The target is a DUF192 domain-containing protein from Spirochaetaceae.

Target sequence: MKYIHPRKNLILFLFSLFFAVSCSAGEKPLYDISINGEKIRVEIADTPESRQKGLMYRKSLPEDQGMLFIFEKEQKMSFWMKNTKIPLSIAYISKSGVIREIHNLTPLSQKAVQSSHSVLYALEVNQGYFDKKGIGEGDQVHFSF

Starting minibinder sequence: HLSEEEKEIIKEIEEIIDAKLEVLEEIKDKAKERAKKSGGEEAKKIKMFIRILEMIISTLYLLLAILNEMLQ

Predicted structure:
């Protein structure tokens, strides 16, 4: 079935784009989280736009920084490394803040890495960071925000 | 409900958007480097251009998110 009102759809589409552009303009702050006494400064991705962008096109990520993806409800998540050149690891984190799974992500891979559990958060950091800090499944994430 | 034909059209649109995003992100990065080497009024003009690029780029990411939602 095709839409039969192309002018109305175009106007609604343009309003949605204008509104979205206005709402997403601005500098993104860093927030603190901690795991096993290790502090990590994260950018938050809690909108469809910010979650879609993720860390695409970044040249580097400081060792103690990451990106925390936040969804509206617990669900199985799928993440890929499309247009993402930094080697990353992802932790899938439950609503209560417990790390359920950790995966290494292959740069530029378009193969989705799906969580086996329903989770509320995903944390991306430089690959090797979790191992270096002794962070693993079952560890508790503490949010300071 | 999307037909298989409609899903293919959406995927083609996504490929076009992705290609434009790659170019726009590169232009933004080059503009940021140029702004660091510039001073005064030129730097202010470049930073305004970067803000416009960021708005366009953000809009395209939102569109991709919407299109991906439609495919599920």
């Amino acid at each position: 079935m095709k839409y039969i009102h192309p002018r109305k759809n175009l106007i609604l589409f343009l309003f949605s784009l204008f509104f979205a552009v206005s709402c997403s303009a601005g500098e993104k702050p860093l927030y603190d989280i901690s795991i096993n006494g290790e502090k990590i400064r994260v950018e938050i991705a809690d909108t469809p736009e910010s979650r879609q962008k993720g860390l695409m096109y970044r040249k580097s990520l400081p060792e103690d920084q990451g990106m925390l993806f936040i969804f509206e409800k617990e669900q199985k998540m799928s993440f890929w490394m499309k247009n993402t050149k930094i080697p990353l690891s992802i932790a899938y984190i439950s609503k209560s803040g417990v790390i359920r799974e950790i995966h290494n992500l292959t740069p530029l891979s378009q193969k989705a890495v799906q969580s086996s559990h329903s989770v509320l958060y995903a944390l991306e950091v430089n690959q090797g960071y979790f191992d270096k800090k002794g962070i693993g499944e079952g560890d508790q994430v503490h949010f300071s925000f | 409900h999307l037909s298989e034909e409609e899903k293919e059209i959406i995927k083609e649109i996504e490929e076009i958007i992705d290609a434009k995003l790659e170019v726009l992100e590169e232009i933004k990065d080059k503009a940021k480097e140029r702004a660091k080497k510039s001073g005064g009024e030129e730097a202010k003009k470049i930073k305004m251009f970067i803000r416009i690029l960021e708005m366009i780029i953000s809009t395209l990411y939102l569109l991709l998110a919407i299109l991906n939602e439609m495919l599920q």

Every structure described here is a model, and every effect on binding comes from a calculation rather than an experiment.

## Design 1: L64→E

What happens when L64→E puts a negative charge on the binder's second helix? The substitution is predicted to strengthen binding. L64 rests against the target's Q52, and glutamate keeps that contact while adding a salt bridge to the target's K82. On the binder's first helix, D18 gains a backbone hydrogen bond with the target's Y57, and L21 settles against the same tyrosine.

A side chain that can lie along a glutamine and end in a charge near a lysine plausibly suits this polar spot better than leucine does. This design becomes the parent sequence, the best so far, on which new substitutions are made and against which they are judged.

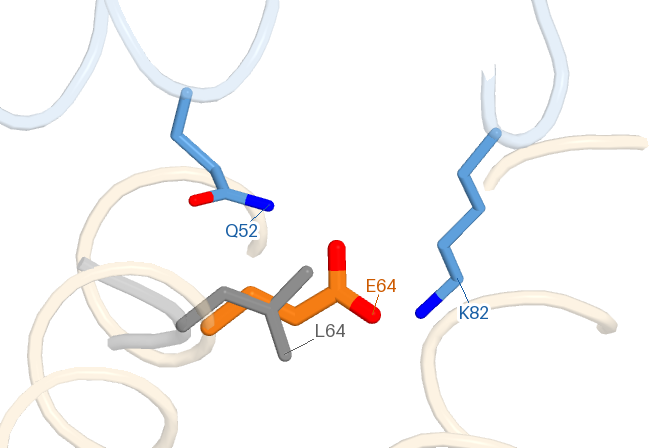
L64→E beside the target's Q52 and K82, with the old side chain in gray, the new one in orange and target residues in blue. The close-ups each come from a single predicted structure, whose polar contacts are dashed; the description keeps to bonds found in a majority of the models.

## Design 2: K20→I

Does it matter if K20→I trades a charge for a branched hydrocarbon on the first helix? Predicted affinity rises. Neither lysine nor isoleucine makes a lasting contact with the target, so the contacts do not explain the gain. An effect on the binder's own packing or overall charge is possible, but that is conjecture. I20 joins E64 in the parent sequence.

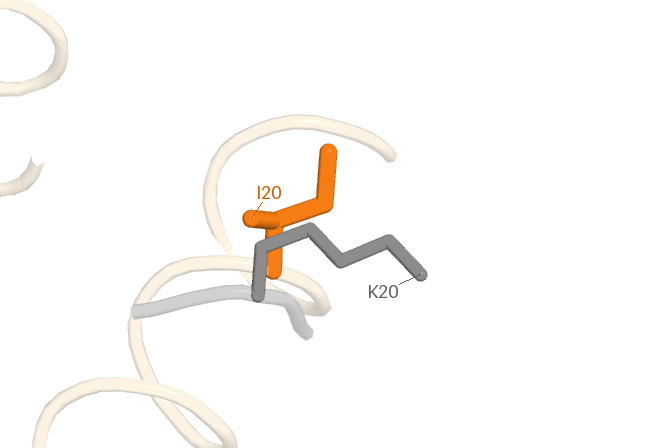
K20→I, with no target residue near enough to be drawn.

## Design 3: L62→H

How does the second helix respond to the polar ring introduced by L62→H? This substitution is predicted to weaken binding. Leucine only grazes the target's P48 and E49, whereas histidine lies against E49 and forms a hydrogen bond with it.

An added hydrogen bond is no guarantee of improvement. Polar groups must give up water to pair with each other, and that cost may outweigh the benefit here. The parent sequence keeps L62.

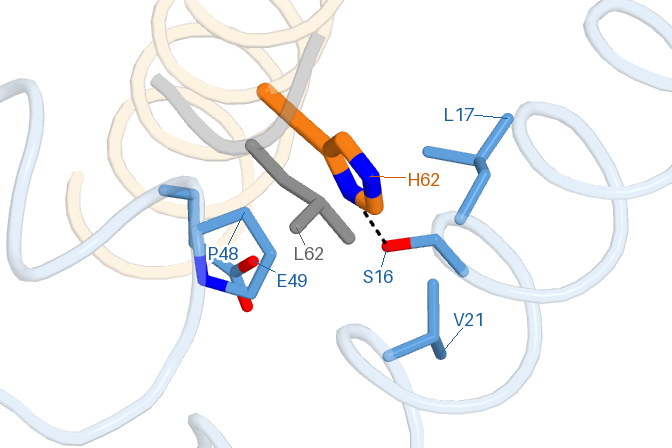
L62→H among the target's S16, L17, V21, P48 and E49.

## Design 4: E54→N

What follows when E54→N makes a second-helix side chain shorter and neutral? Predicted affinity stays about the same. Glutamate brushes the target's loop residue G26, and asparagine has no persistent contact. So faint an interaction seems to be dispensable in this setting, but removing it brings no advantage either, and E54 stays.

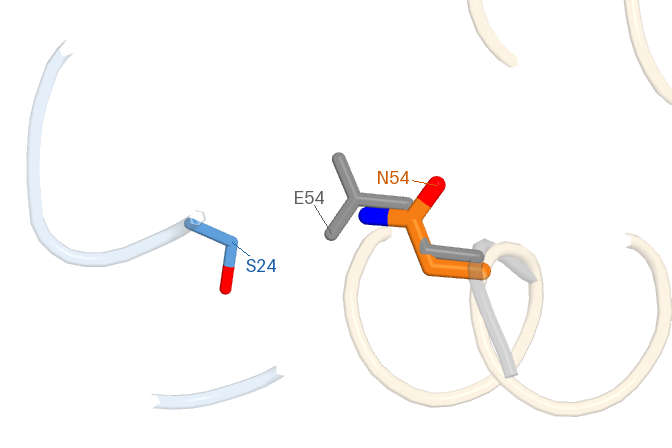
E54→N near the target's S24, with the old binder laid onto the new pose.

## Design 5: Y61→I

What does Y61→I do in the middle of the second helix? Predicted affinity falls sharply. Tyrosine lies across the target's E49, Q52 and K53, while the isoleucine design cannot be placed on the target with confidence, so its contacts are unknown.

Long polar side chains have hydrocarbon stems that can cradle a flat ring. Isoleucine is shorter and not flat, and probably cannot cover the same surface. Y61 is retained.

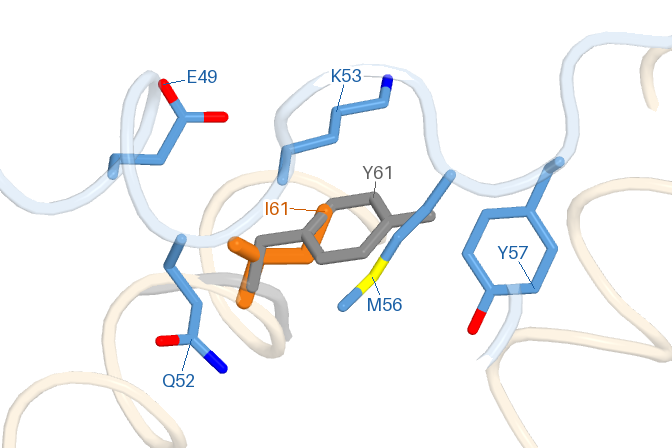
Y61→I with the target's E49, Q52, K53, M56 and Y57.

## Design 6: E25→F and A65→S

What comes of changing both helices at once, with E25→F on the first and A65→S on the second? Together they are predicted to weaken binding greatly. In the parent sequence, E25 leans on the target's Y57 and A65 sits against the target's P48 and Q52. The new design has no reliably modelled position on the target.

Phenylalanine adds bulk and removes a charge, and serine brings a hydroxyl up to a proline ring. Either could be responsible, and this design cannot separate them. Neither is carried forward.

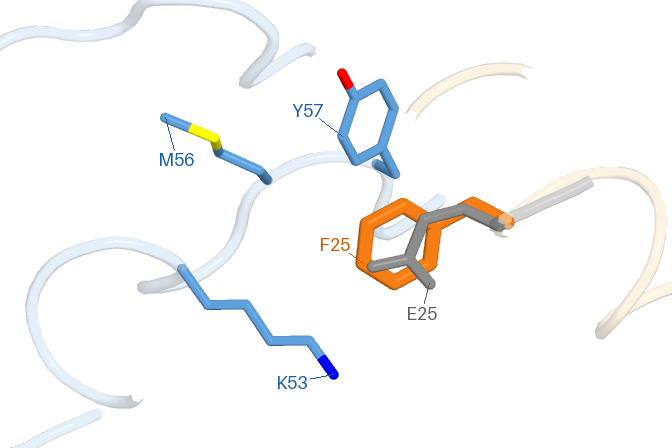
E25→F near the target's K53, M56 and Y57, with the variant laid onto the earlier design's pose.

## Design 7: A65→L

How about a larger nonpolar side chain on the second helix, through A65→L? The result is a steep drop in predicted affinity. Alanine touches both P48 and Q52 of the target, but leucine keeps only P48. The binder's E64 also loses Q52, its Y61 trades the target's E49 for M56, and its D29 loses a salt bridge to the target's K59.

The binder's S58 gains packing and a hydrogen bond with E49, which is evidently not enough to compensate. Such scattered changes suggest that leucine is too large and shifts the whole binder. A65 remains.

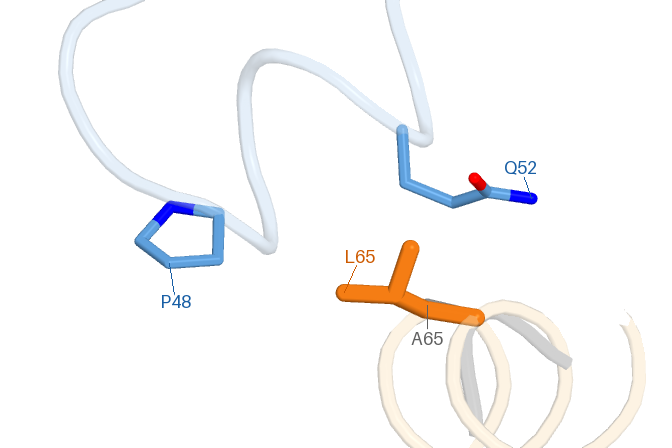
A65→L beside the target's P48 and Q52, with the old binder laid onto the new pose.

## Design 8: S58→T

Can the single methyl group added by S58→T make a difference? It is predicted to strengthen binding. Serine in this second-helix position only skims the target's V21 and E49, whereas threonine sits firmly against both. The methyl probably fills a small gap beside the valine while the hydroxyl preserves some polarity. T58 enters the parent sequence.

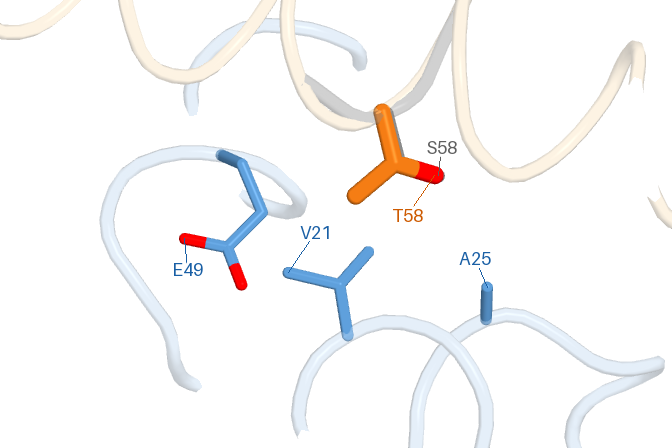
S58→T with the target's V21, A25 and E49.

## Design 9: A65→L with T58 in place

How does A65→L fare now that the binder carries T58? Predicted affinity again falls a long way. Leucine holds the target's P48 but loses Q52, and the binder's E64 and N68 lose their contacts with Q52 as well. On the first helix, D18 gains a hydrogen bond to the target's N83 and E22 a salt bridge to the target's K85, without rescuing the design.

The loss of Q52 contacts is common to both leucine designs. Alanine's small size likely lets this end of the helix come close enough for its neighbors to reach that glutamine, and it is kept.

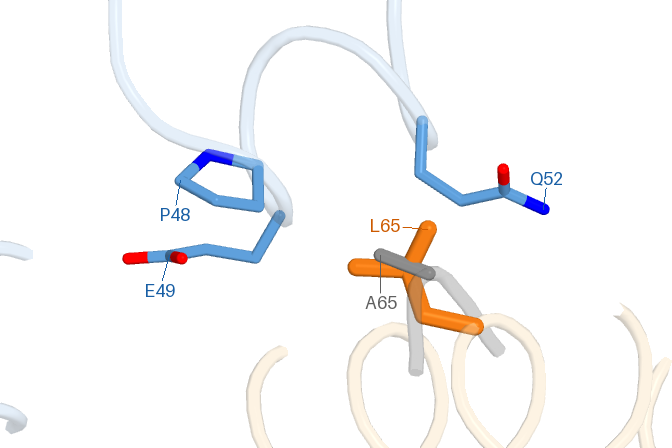
A65→L near the target's P48, E49 and Q52.

## Design 10: E54→Q

What if E54→Q removes the charge while preserving the side chain's length? Binding is predicted to weaken markedly. Glutamate lightly touches the target's A25 and G26, glutamine makes no regular contact, and the binder's L62 loses its packing with the target's E49.

Asparagine also removed this charge, in an earlier parent sequence, with little effect. Charge alone is therefore an incomplete explanation, and these modest contact changes hardly account for so large a loss. The substitution is dropped.

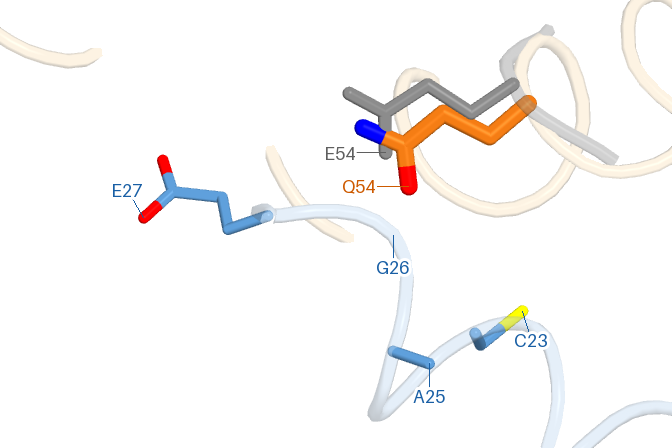
E54→Q near the target's C23, A25, G26 and E27.

## Design 11: E54→V

And what does a short, nonpolar residue do there, with E54→V? Predicted affinity falls, though less than with glutamine. Valine keeps a glancing contact with the target's A25 but not with G26, and the binder's L62 again loses the target's E49.

Valine cannot hydrogen-bond through its side chain and is a poorer helix former than glutamate. Either may contribute, although no single property clearly explains all the results at this position. The parent sequence still has E54.

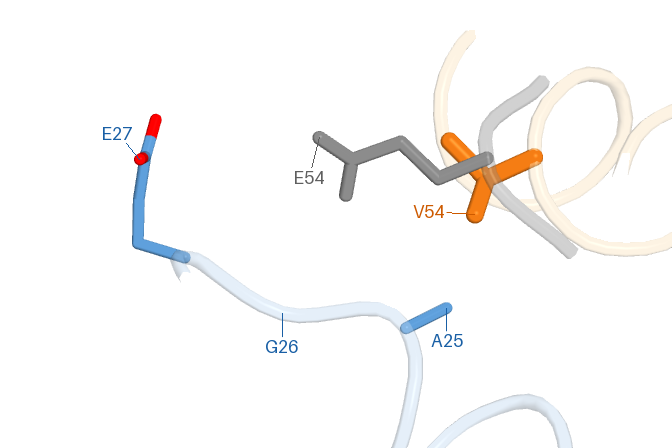
E54→V near the target's A25, G26 and E27.

## Design 12: L21→M

Does the first helix notice L21→M, an exchange between similarly sized hydrophobic residues? Predicted affinity drops substantially. Both side chains rest against the target's Y57, so the contacts offer no explanation. Branched leucine may fit the ring, or the binder's own core, more snugly than flexible methionine does. L21 is kept.

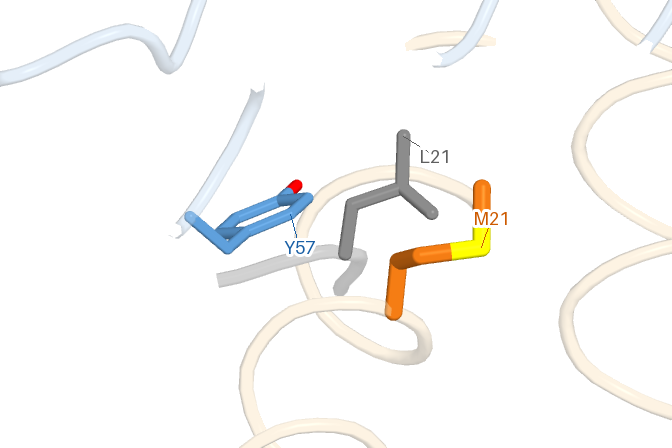
L21→M beside the target's Y57.

## Design 13: E15→K and T58→N

What results from pairing a charge reversal on the first helix, E15→K, with T58→N on the second? The pair is predicted to strengthen binding. Position 15 has no stable contact with the target before or after. At position 58, asparagine keeps threonine's contact with the target's V21, gives up E49 and forms a hydrogen bond to the target's S24.

Nearby, the binder's E54 now lies against the target's A25 and hydrogen-bonds to the backbone of G26, while the binder's T59 meets the target's F18. A salt bridge between the binder's E25 and the target's K53 is lost, as is the contact of L62 with E49. This design alone cannot divide the credit, and both substitutions pass into the parent sequence.

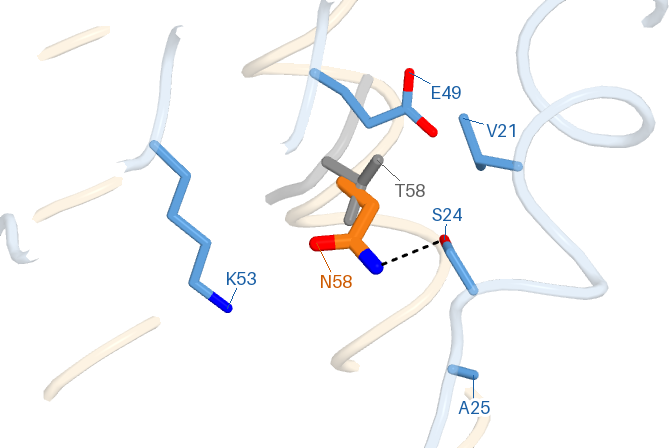
T58→N among the target's V21, S24, A25, E49 and K53.

## Design 14: D18→Y and A65→Q

What is the effect of enlarging a side chain on each helix, with D18→Y and A65→Q? A large fall in predicted affinity follows. In the parent sequence, D18 makes a salt bridge to the target's K82 and a backbone hydrogen bond with Y57, while A65 nestles against the target's P48 and Q52. With both replaced, the binder's placement is too uncertain to assign contacts.

Tyrosine cannot form the salt bridge, and glutamine may crowd position 65 as leucine seems to. Their separate effects are unknown, and both are discarded.

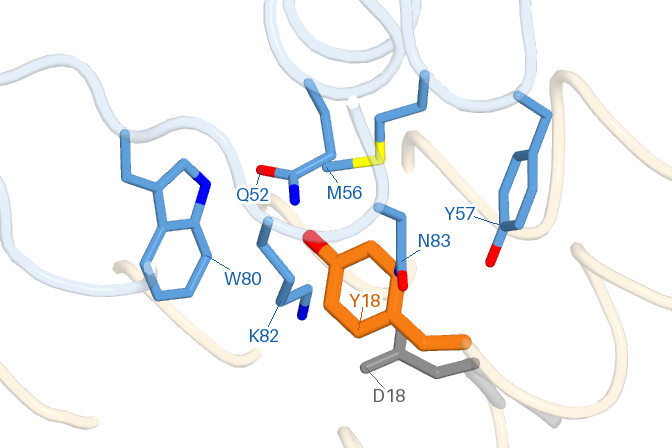
D18→Y near the target's Y57, K82 and N83, with the variant laid onto the earlier design's pose.

## Design 15: N58→T

What happens if N58→T restores threonine while K15 stays? The reversal is predicted to weaken binding. Threonine touches the target's V21 and E49 but lacks the hydrogen bond to S24. The binder's E54 loses its hold on the target's A25 and G26, and the binder's I66 parts from the target's L17.

This comparison isolates position 58 and shows that asparagine is favored when K15 is present. Its amide plausibly reaches S24 and helps seat E54 against the adjoining loop. N58 stays, and the contribution of K15 remains unsettled.

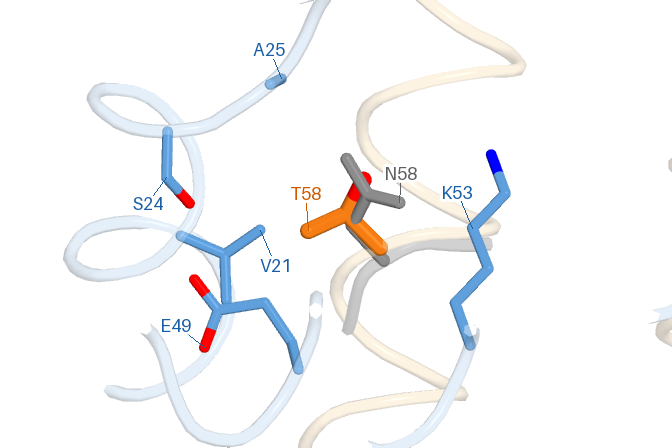
N58→T among the target's V21, S24, A25, E49 and K53.

## Design 16: I56→L

Does moving a side-chain branch, through I56→L on the second helix, change anything? Predicted affinity is essentially unchanged. Isoleucine presses against the target's F18 and leucine only brushes it, while the binder's L62 gains a contact with the target's P48. These small changes may offset each other. With no clear gain, the parent sequence retains I56.

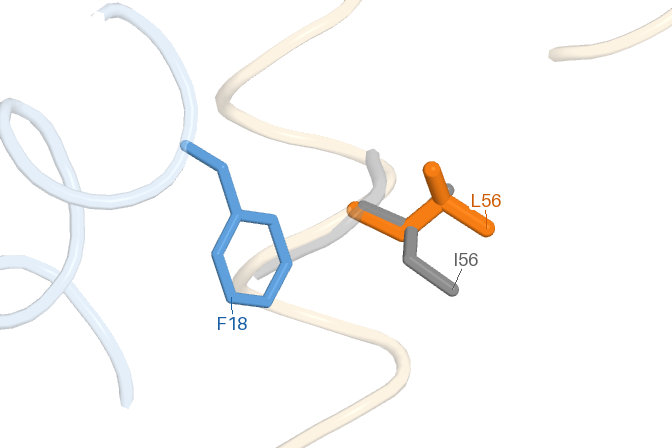
I56→L beside the target's F18.

## Design 17: T59→W

How does the second helix take the large aromatic ring of T59→W? Predicted affinity falls. Threonine fits against the target's L17 and F18, whereas tryptophan makes only light contact with F18 and V21. The binder's E54, M55 and N58 lose their packing with the target's A25, F18 and V21, respectively.

Although this surface is hydrophobic, the ring appears to hold the helix away from it, costing the neighbors their fit. T59 is kept.

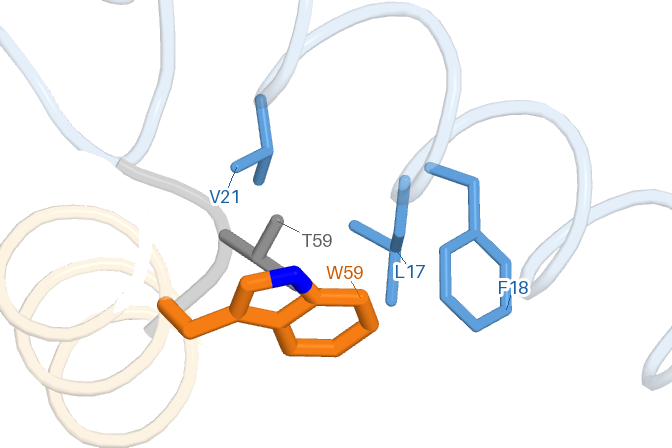
T59→W near the target's L17, F18 and V21.

## What the predictions favor

The best design overall is design 13, which differs from the start by E15→K, K20→I, S58→N and L64→E. Its interface is confidently modelled, and its predicted affinity is far higher than that of the starting minibinder.

Final sequence: HLSEEEKEIIKEIEKIIDAILEVLEEIKDKAKERAKKSGGEEAKKIKMFIRILEMIINTLYLLEAILNEMLQ

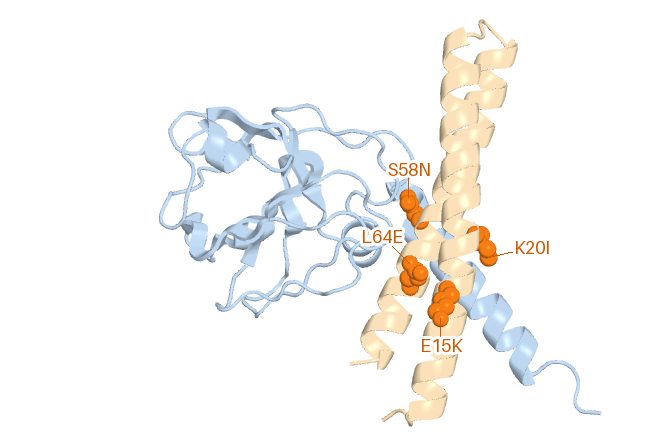
The final complex, with the target in pale blue, the binder in pale orange and the side chains that differ from the start as orange spheres.

The binder's second helix carries much of the modelled interface. M55, I56, T59, L62 and I66 cover the target's hydrophobic L17, F18 and V21, where the predictions favor aliphatic or small side chains over tryptophan at 59 or histidine at 62. At the edge of this patch, they favor asparagine at 58 to reach the target's S24, and glutamate at 54 beside A25 and G26.

Farther along, the target's P48, E49, Q52 and K53 appear to want an aromatic ring at binder position 61 and a very small side chain at 65. N68 hydrogen-bonds to Q52, and an acid at 64 reaches the target's K82. On the first helix, L21, E22 and E25 gather around the target's Y57, with leucine preferred to methionine at 21. D18 pairs with K82, and E26 and D29 with the target's K59, although these acids are not tested singly. Isoleucine at 20 is favored without any lasting target contact.

Above all, the predictions argue against losing the ring at 61, adding bulk at 59 or 65, replacing E54 with glutamine or valine, and assuming that a similar side chain will fit equally well.